Mutating a nanobody against a Hymenobacter STAS/SEC14 domain protein

The target, a STAS/SEC14 domain-containing protein from Hymenobacter: MASSSRLDIQYRPDLDVLTVRWLDALHPSLFQDDYHTILAQARTHNTTRWLIDVRRRPHPTPEMAAWAANVWLPQVVAALVPRRARLAYLISPSREEALRASPSLQNSVKAASNPNRGYDVAIFNNEGEANTWLLAE

The starting nanobody: EVQLLESGGGLVQPGGSLRLSCAASGRTFSGDDMAWFRQAPGKERELVSEIKSDGGTNYADSVKGRFTISRDNSKNTLYLQMNSLKPEDTAVYYCNALDFGPSIIRAYWGQGTLVTVSS

This is the structural model for those sequences.
């Protein structure tokens, strides 16, 4: 378990799910450190089912998002090969409203969902449904 | 299983026409925004046209007036009528669906169908 006042990371061995929750605002100077901590926990538990709770995380800058997509996520894929990760993002009502209204955010979802990237991703507004999806065969 | 399957690609001469189809299965897609994307060799995948669940359409500037997107919800099928084809339209064309479900939001992609415009 790697938790702080800002970031809670829990592994559920009964479900084989890694749960990541931002509890506080994302600090730009610590963004990459947070993601490296998450990856270290994923390697330790070798789990493909990830609940990523961003309901209290502010929107990352375009640079942070590009780094996560182009640097961090390939590292996740490489750490878990030949297994395929499932990433369930849990979002706030305000973030869901923004996604429904923004073609650029929608394009980011489409790009992240390209099957050639080596993981599956889905976005939820309900934690129970996110867990159901993560645990599906 | 949710699947999108494109068809209708092929070799055509400049000025010719093709009609692409995307057969969707595994659930009803009438509530999705659907789109055609294309990817030419060495380029990023780009939006060609979009049809929203309410029927609204958008087109890339490079295809306006030549391409027409449509959908038949009774057949769970998306179409792209491509007229006045140019060599620049050569690409793999991909069907895309964005599902804005009540509790799940995700996108689906087809495998693609190759369109080659060449004399």
């Amino acid at each position: 378990m790697a938790s702080s006042s800002r970031l809670d990371i829990q592994y559920r061995p009964d479900l084989d799910v890694l749960t990541v929750r931002w509890l506080d605002a994302l600090h730009p100077s610590l963004f990459q450190d947070d993601y490296h901590t998450i990856l270290a926990q994923a390697r330790t538990h070798n789990t493909t089912r990830w609940l990523i709770d961003v309901r209290r995380r502010p929107h990352p800058t375009p640079e942070m998002a590009a780094w996560a997509a182009n640097v961090w996520l390939p590292q996740v894929v490489a750490a878990l090969v030949p297994r395929r990760a499932r990433l369930a993002y849990l979002i706030s009502p305000s973030r869901e409203e923004a996604l429904r209204a923004s073609p650029s955010l929608q394009n980011s979802v489409k790009a992240a969902s390209n099957p050639n990237r080596g993981y599956d991703v889905a976005i939820f507004n309900n934690e129970g449904e996110a867990n159901t999806w993560l645990l599906a065969e | 299983e949710v699947q999108l399957l494109e068809s209708g690609g092929g070799l055509v001469q400049p000025g010719g026409s093709l009609r692409l189809s995307c057969a969707a299965s595994g659930r009803t897609f009438s509530g999705d925004d659907m789109a055609w994307f294309r990817q030419a060799p060495g380029k990023e995948r780009e939006l060609v046209s979009e049809i929203k669940s309410d029927g609204g359409t958008n087109y890339a500037d490079s295809v306006k007036g030549r391409f027409t997107i449509s959908r038949d919800n009774s057949k769970n099928t998306l179409y792209l009528q491509m007229n006045s084809l140019k060599p620049e339209d050569t690409a793999v064309y991909y069907c895309n669906a964005l599902d804005f479900g009540p509790s799940i939001i995700r996108a689906y992609w087809g495998q693609g169908t190759l369109v080659t415009v060449s004399s």

The site combines a helical face of the target (Leu99, Arg100, Gln106, Lys110, Ser113) with a strand from Val121 to Phe124 and nearby Asn125, Glu129 and Trp133. The binder meets it mostly through CDR3, with framework Phe37 and Trp109 against the target's Lys110. Numbering is sequential along each chain, not an antibody scheme. All structures and outcomes here are computed, and nothing has been measured.

1. The binder's Phe100 to His, Gly101 to Arg and Ser103 to Lys together rank lower than the start. His100 hydrogen-bonds to the target's Arg100 but gives up the phenyl ring's contacts with Leu99 and Gln106, while Arg101 keeps glycine's backbone bond. Lys103 gains a salt bridge to the target's Glu129 and loses the backbone pairing with Asn125. The new charge pair apparently cannot cover the losses.

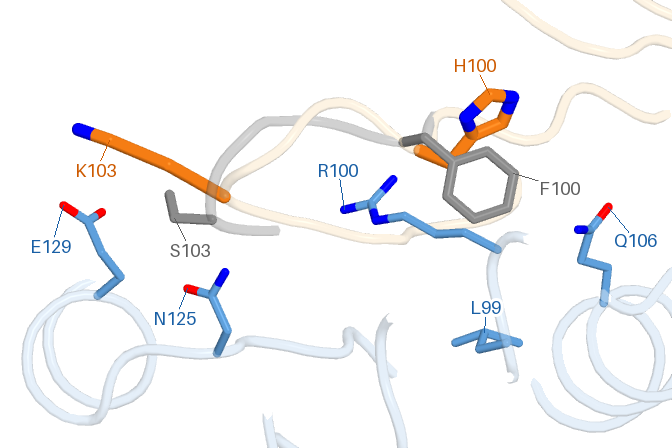
Ser103 to Lys and Phe100 to His near target Arg100, Asn125 and Glu129, with old side chains gray, new ones orange and the target blue. Throughout, dashed lines are the polar contacts of just the one model drawn; the text goes by what most predictions agree on, which may be fewer bonds.

2. Leu98 to Tyr, Phe100 to Asp and Ala107 to Tyr are expected to hurt badly, and the binder has no reliable placement. The original residues lie along the target's helical face, from Leu99 to Lys110. Crowding by the tyrosines or a charge beside Leu99 could be responsible.

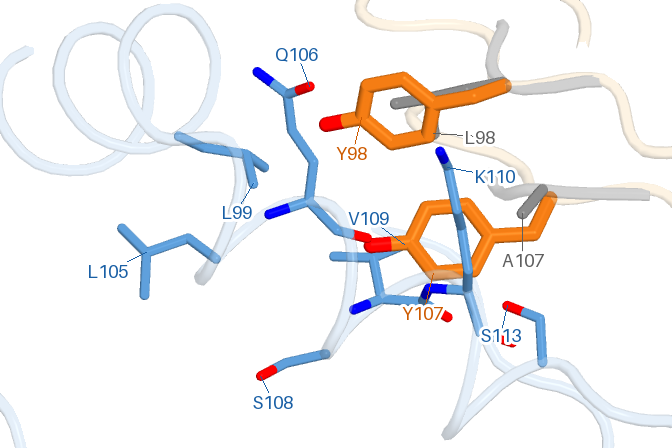
Ala107 to Tyr and Leu98 to Tyr, overlaid on the earlier pose near target Gln106 and Lys110.

3. With Leu98 to Val, Ser103 to Ile and Ile105 to Thr, predicted binding is far worse and the docking is uncertain. Ile103 lacks the hydroxyl that bonds to the target's Glu129. Thr105 offers less hydrocarbon to the target's Leu99, at a position whose backbone pairs with Ile123. Either might matter, as might the shorter Val98.

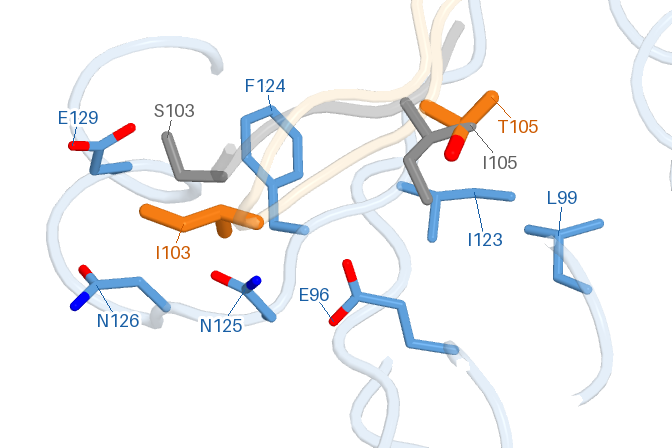
Ile105 to Thr and Ser103 to Ile, superimposed on the earlier pose beside target Leu99, Ile123 and Glu129.

4. Arg106 to Gln and Ala107 to Ser rank higher, giving a new running best. The binder's Gln106 rests on the target's Ala122, as arginine did. Ser107 stays against the target's Lys110 and adds a hydrogen bond to Ser113, which the binder's Trp109 now bonds to as well. A small hydroxyl plausibly suits this polar spot, though neither mutation is tested alone.

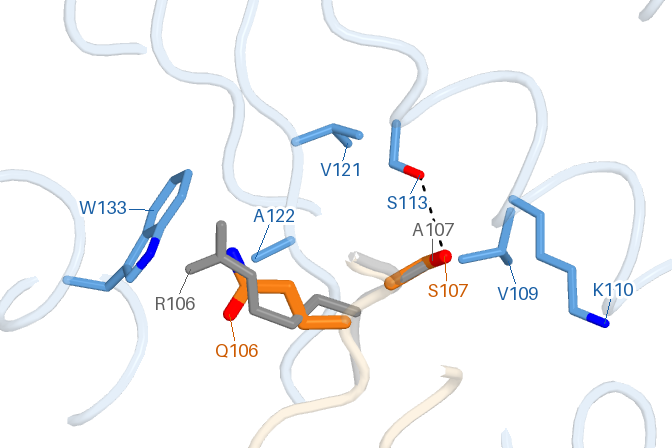
Arg106 to Gln and Ala107 to Ser with target Lys110, Ser113 and Ala122.

5. Phe100 to Ser, Ile104 to Tyr and Ser107 to Gln rank far below the running best, leaving no trustworthy complex to inspect. Serine removes most of the side chain that covered the target's Leu99, Arg100 and Gln106. The other mutations add bulk by the target's Phe124 and Lys110, where room may be limited.

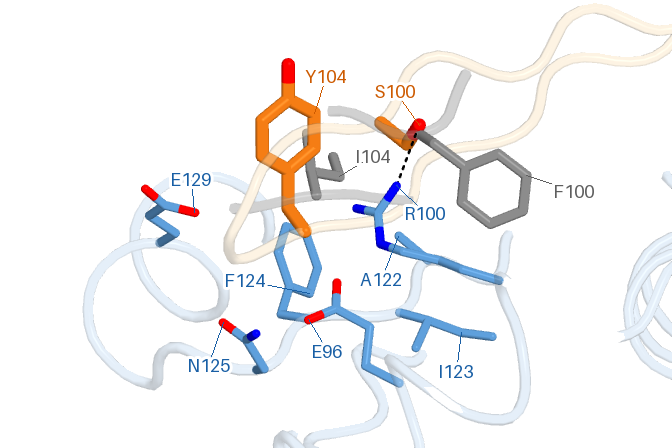
Ile104 to Tyr and Phe100 to Ser near target Arg100, Ala122 and Phe124.

6. Ser103 to Ala with Ile104 to Trp is predicted to bind much worse, and the model cannot place the binder with confidence. Alanine removes a polar group beside the target's Glu129. Tryptophan may be too large for isoleucine's seat on the target's Ala122 and Phe124.

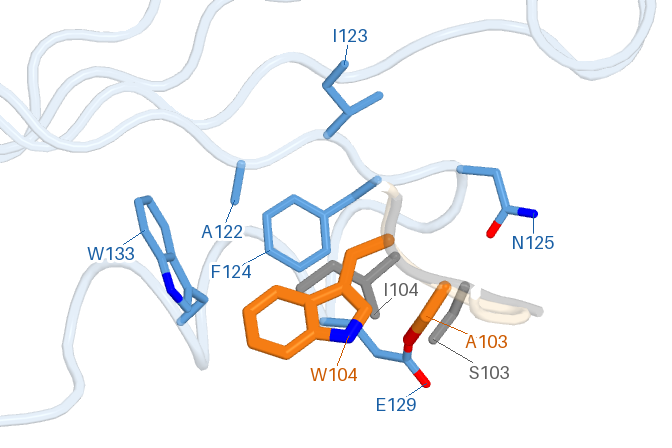
Ile104 to Trp and Ser103 to Ala beside target Ala122, Phe124 and Glu129.

7. Combining Leu98 to Gly, Ser103 to Asp and Ile104 to Gln is expected to hurt severely. No dependable pose emerges, but the chemistry suggests reasons. Glycine removes the side chain touching the target's Gln106 and Lys110, aspartate brings a like charge to its Glu129, and glutamine puts a polar group on its Phe124.

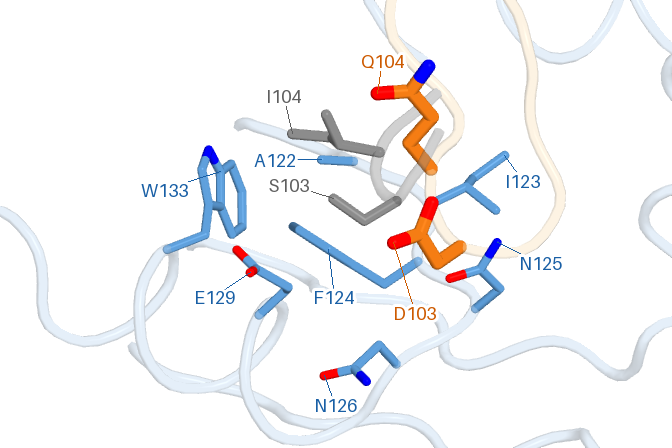
Ser103 to Asp and Ile104 to Gln, laid onto the earlier pose near target Phe124 and Glu129.

8. Leu98 to Met, Pro102 to Asp and Ser103 to Asp rank much lower, with the binding mode unresolved. Methionine is a mild replacement, so suspicion falls on the aspartates. They bring negative charge near the target's Glu129 and remove a proline that may shape the turn bonding to its Asn125.

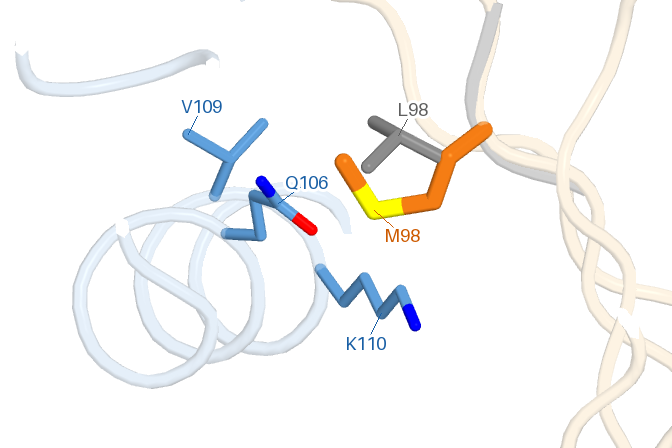
Leu98 to Met, overlaid on the earlier pose by target Gln106, Val109 and Lys110.

9. Phe100 to Leu alone is predicted to bind better and joins the running best. Leucine keeps contact with the target's Gln106 and makes a backbone hydrogen bond to its Arg100, but no longer reaches Leu99. The binder also loses its hydrogen bonds to the target's Ser113 and the Ser103 backbone pairing with Asn125. The contacts do not readily explain the gain, but an aromatic ring seems unnecessary here.

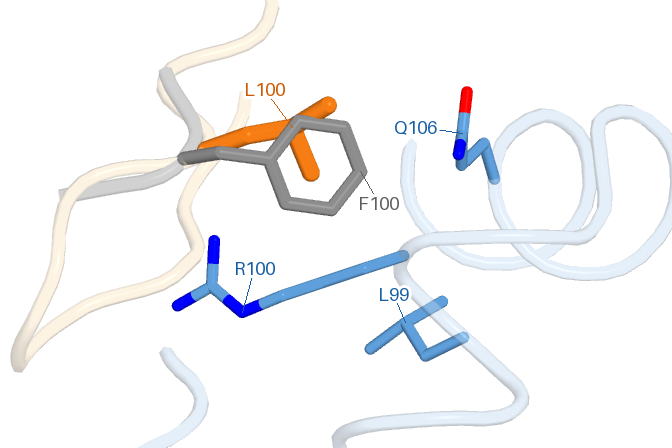
Phe100 to Leu with target Leu99, Arg100 and Gln106.

10. The binder's Asn96 to Glu ranks far lower, and its placement becomes uncertain. Asparagine sits against the target's Lys110, so an acid looks like a natural partner. However, the binder's Phe37, Leu98 and Trp109 also surround that lysine, and a longer, charged side chain may fit poorly among them.

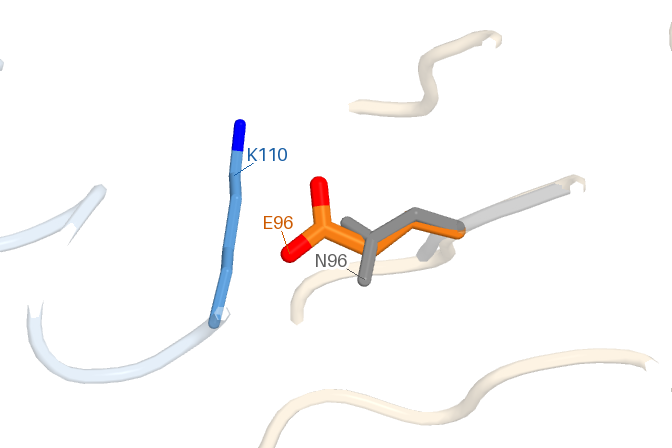
Asn96 to Glu, superimposed on the earlier pose next to target Lys110.

11. Asn96 to Asp, Ile104 to Leu and Ser107 to Glu are expected to hurt considerably, with no convincing arrangement of the chains. Both acids replace neutral neighbors of the target's Lys110, while leucine changes the branching against its Ala122 and Phe124. The blame cannot be divided among them.

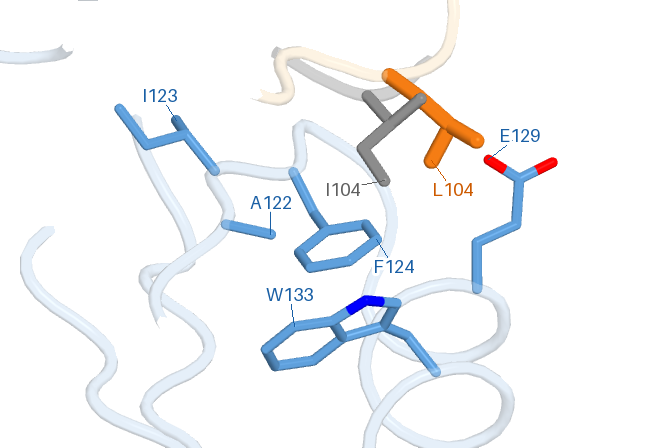
Ile104 to Leu, laid onto the earlier pose near target Ala122 and Phe124.

12. Ser103 to Gly is predicted to bind worse. The hydrogen bond to the target's Glu129 disappears, and glycine only grazes that residue and Phe124. The binder's Trp109 also loses touch with the target's Asn114. This single mutation suggests that the hydroxyl matters, although glycine may also loosen the loop.

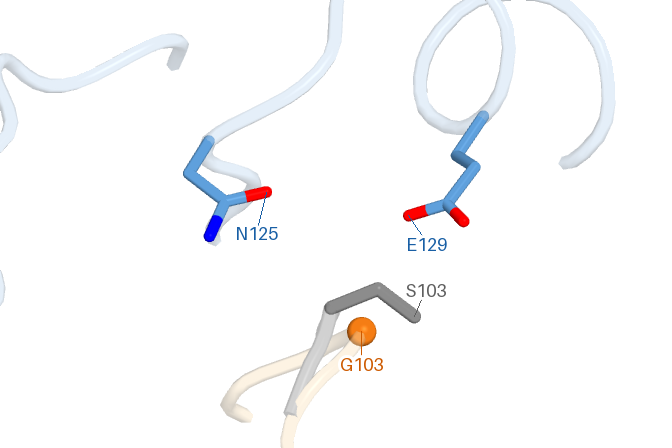
Ser103 to Gly beside target Asn125 and Glu129.

13. Leu98 to Trp ranks much lower. Locally it looks attractive, adding a hydrogen bond to the target's Gln106 and contact with Val109, while the binder's Arg45 and Trp109 gain bonds to the target's Asn114 and Ser113. But the binder's Asn96 and Ser107 come away from the target's Lys110, and Trp109 loses its bond to that lysine's backbone. The large ring probably disturbs the cluster around the lysine.

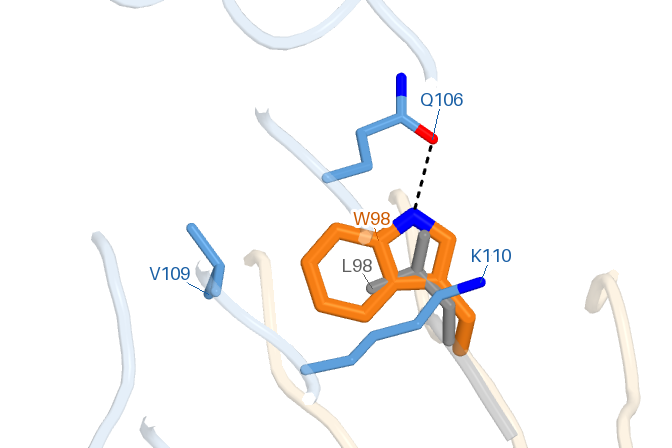
Leu98 to Trp with target Gln106, Val109 and Lys110.

14. The binder's Ser53 to Arg, Ile104 to Val and Gln106 to Arg are together expected to help, and become the running best. Position 53, in CDR2, has no lasting target contact before or after. Val104 keeps the target's Phe124 but releases Ala122, while the restored Arg106 touches both Ala122 and Trp133. The binder's Ser103 regains its backbone pairing with the target's Asn125, though Trp109 leaves Asn114. Perhaps the smaller valine lets the loop settle, but no mutation is isolated.

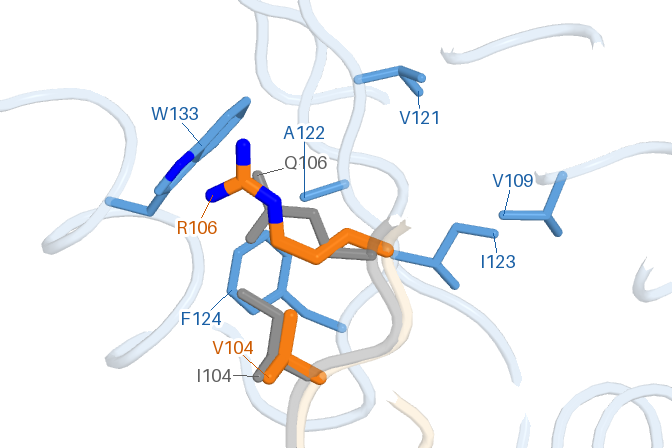
Ile104 to Val and Gln106 to Arg near target Ala122, Phe124 and Trp133.

15. Asn96 to Glu, on this new background, ranks lower. This time the binder's Glu96 forms a salt bridge with the target's Lys110, as does its Glu50. Meanwhile the binder's Arg106 loses the target's Trp133, and Trp109 regains Asn114. The cost of burying an acid may outweigh the charge pairing, which would also fit step 10.

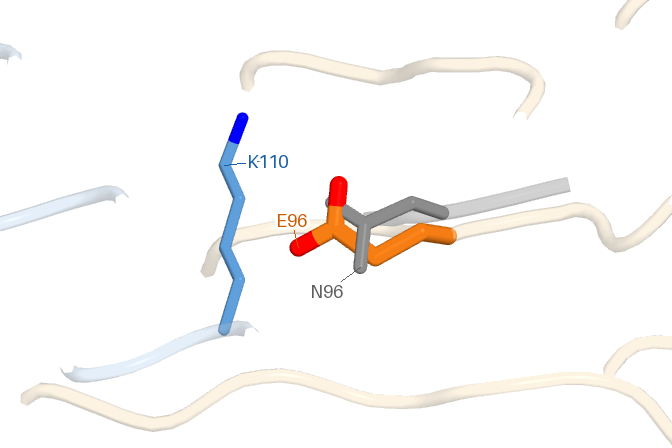
Asn96 to Glu next to target Lys110.

16. Ser103 to Gly is also predicted to bind worse on this background. Both the hydrogen bond to the target's Glu129 and the backbone pairing with Asn125 go, leaving only glancing contacts. As in step 12, serine appears to anchor the turn.

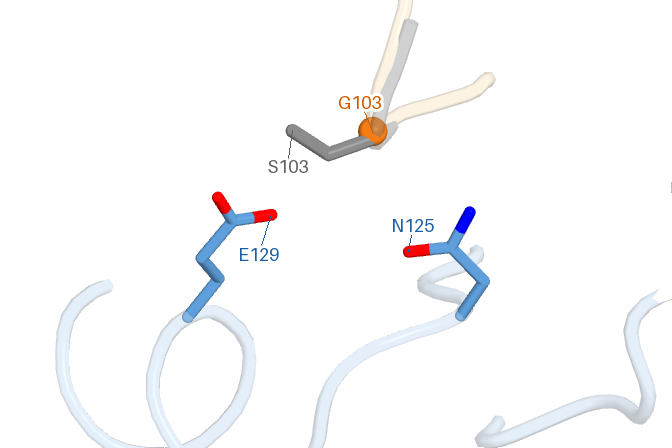
Ser103 to Gly with target Asn125 and Glu129.

The overall best comes from step 14 and carries Ser53 to Arg, Phe100 to Leu, Ile104 to Val and Ala107 to Ser. It ranks far higher than the start, with a confidently predicted interface.

Its sequence: EVQLLESGGGLVQPGGSLRLSCAASGRTFSGDDMAWFRQAPGKERELVSEIKRDGGTNYADSVKGRFTISRDNSKNTLYLQMNSLKPEDTAVYYCNALDLGPSVIRSYWGQGTLVTVSS

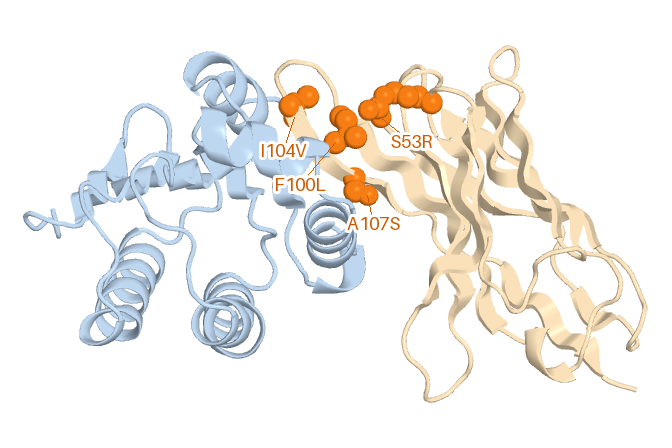
The final complex, target pale blue and binder pale orange, with side chains that differ from the start as orange spheres.

The predictions favor a binder that surrounds the target's Lys110 with neutral residues: Phe37, Asn96, Leu98, a small Ser107 and Trp109. They prefer leucine to phenylalanine at binder position 100, against the target's Gln106, with the backbone from 100 to 102 bonding to its Arg100.

Along the target's strand, the favored binder has Ser103 bonding to Asn125 and Glu129, a compact hydrophobic residue at 104 on Phe124, and Ile105 covering Leu99 while pairing with the Ile123 backbone. Its Arg106 lies on the target's Ala122 and Trp133.

The clearest things to avoid in the binder are glutamate at 96, tryptophan at 98 and glycine at 103. Aromatics at 104 and acids near the target's Glu129 also look unfavorable, though they appear only in combinations. Here an added salt bridge or hydrogen bond is not enough to improve predicted binding when existing contacts are lost.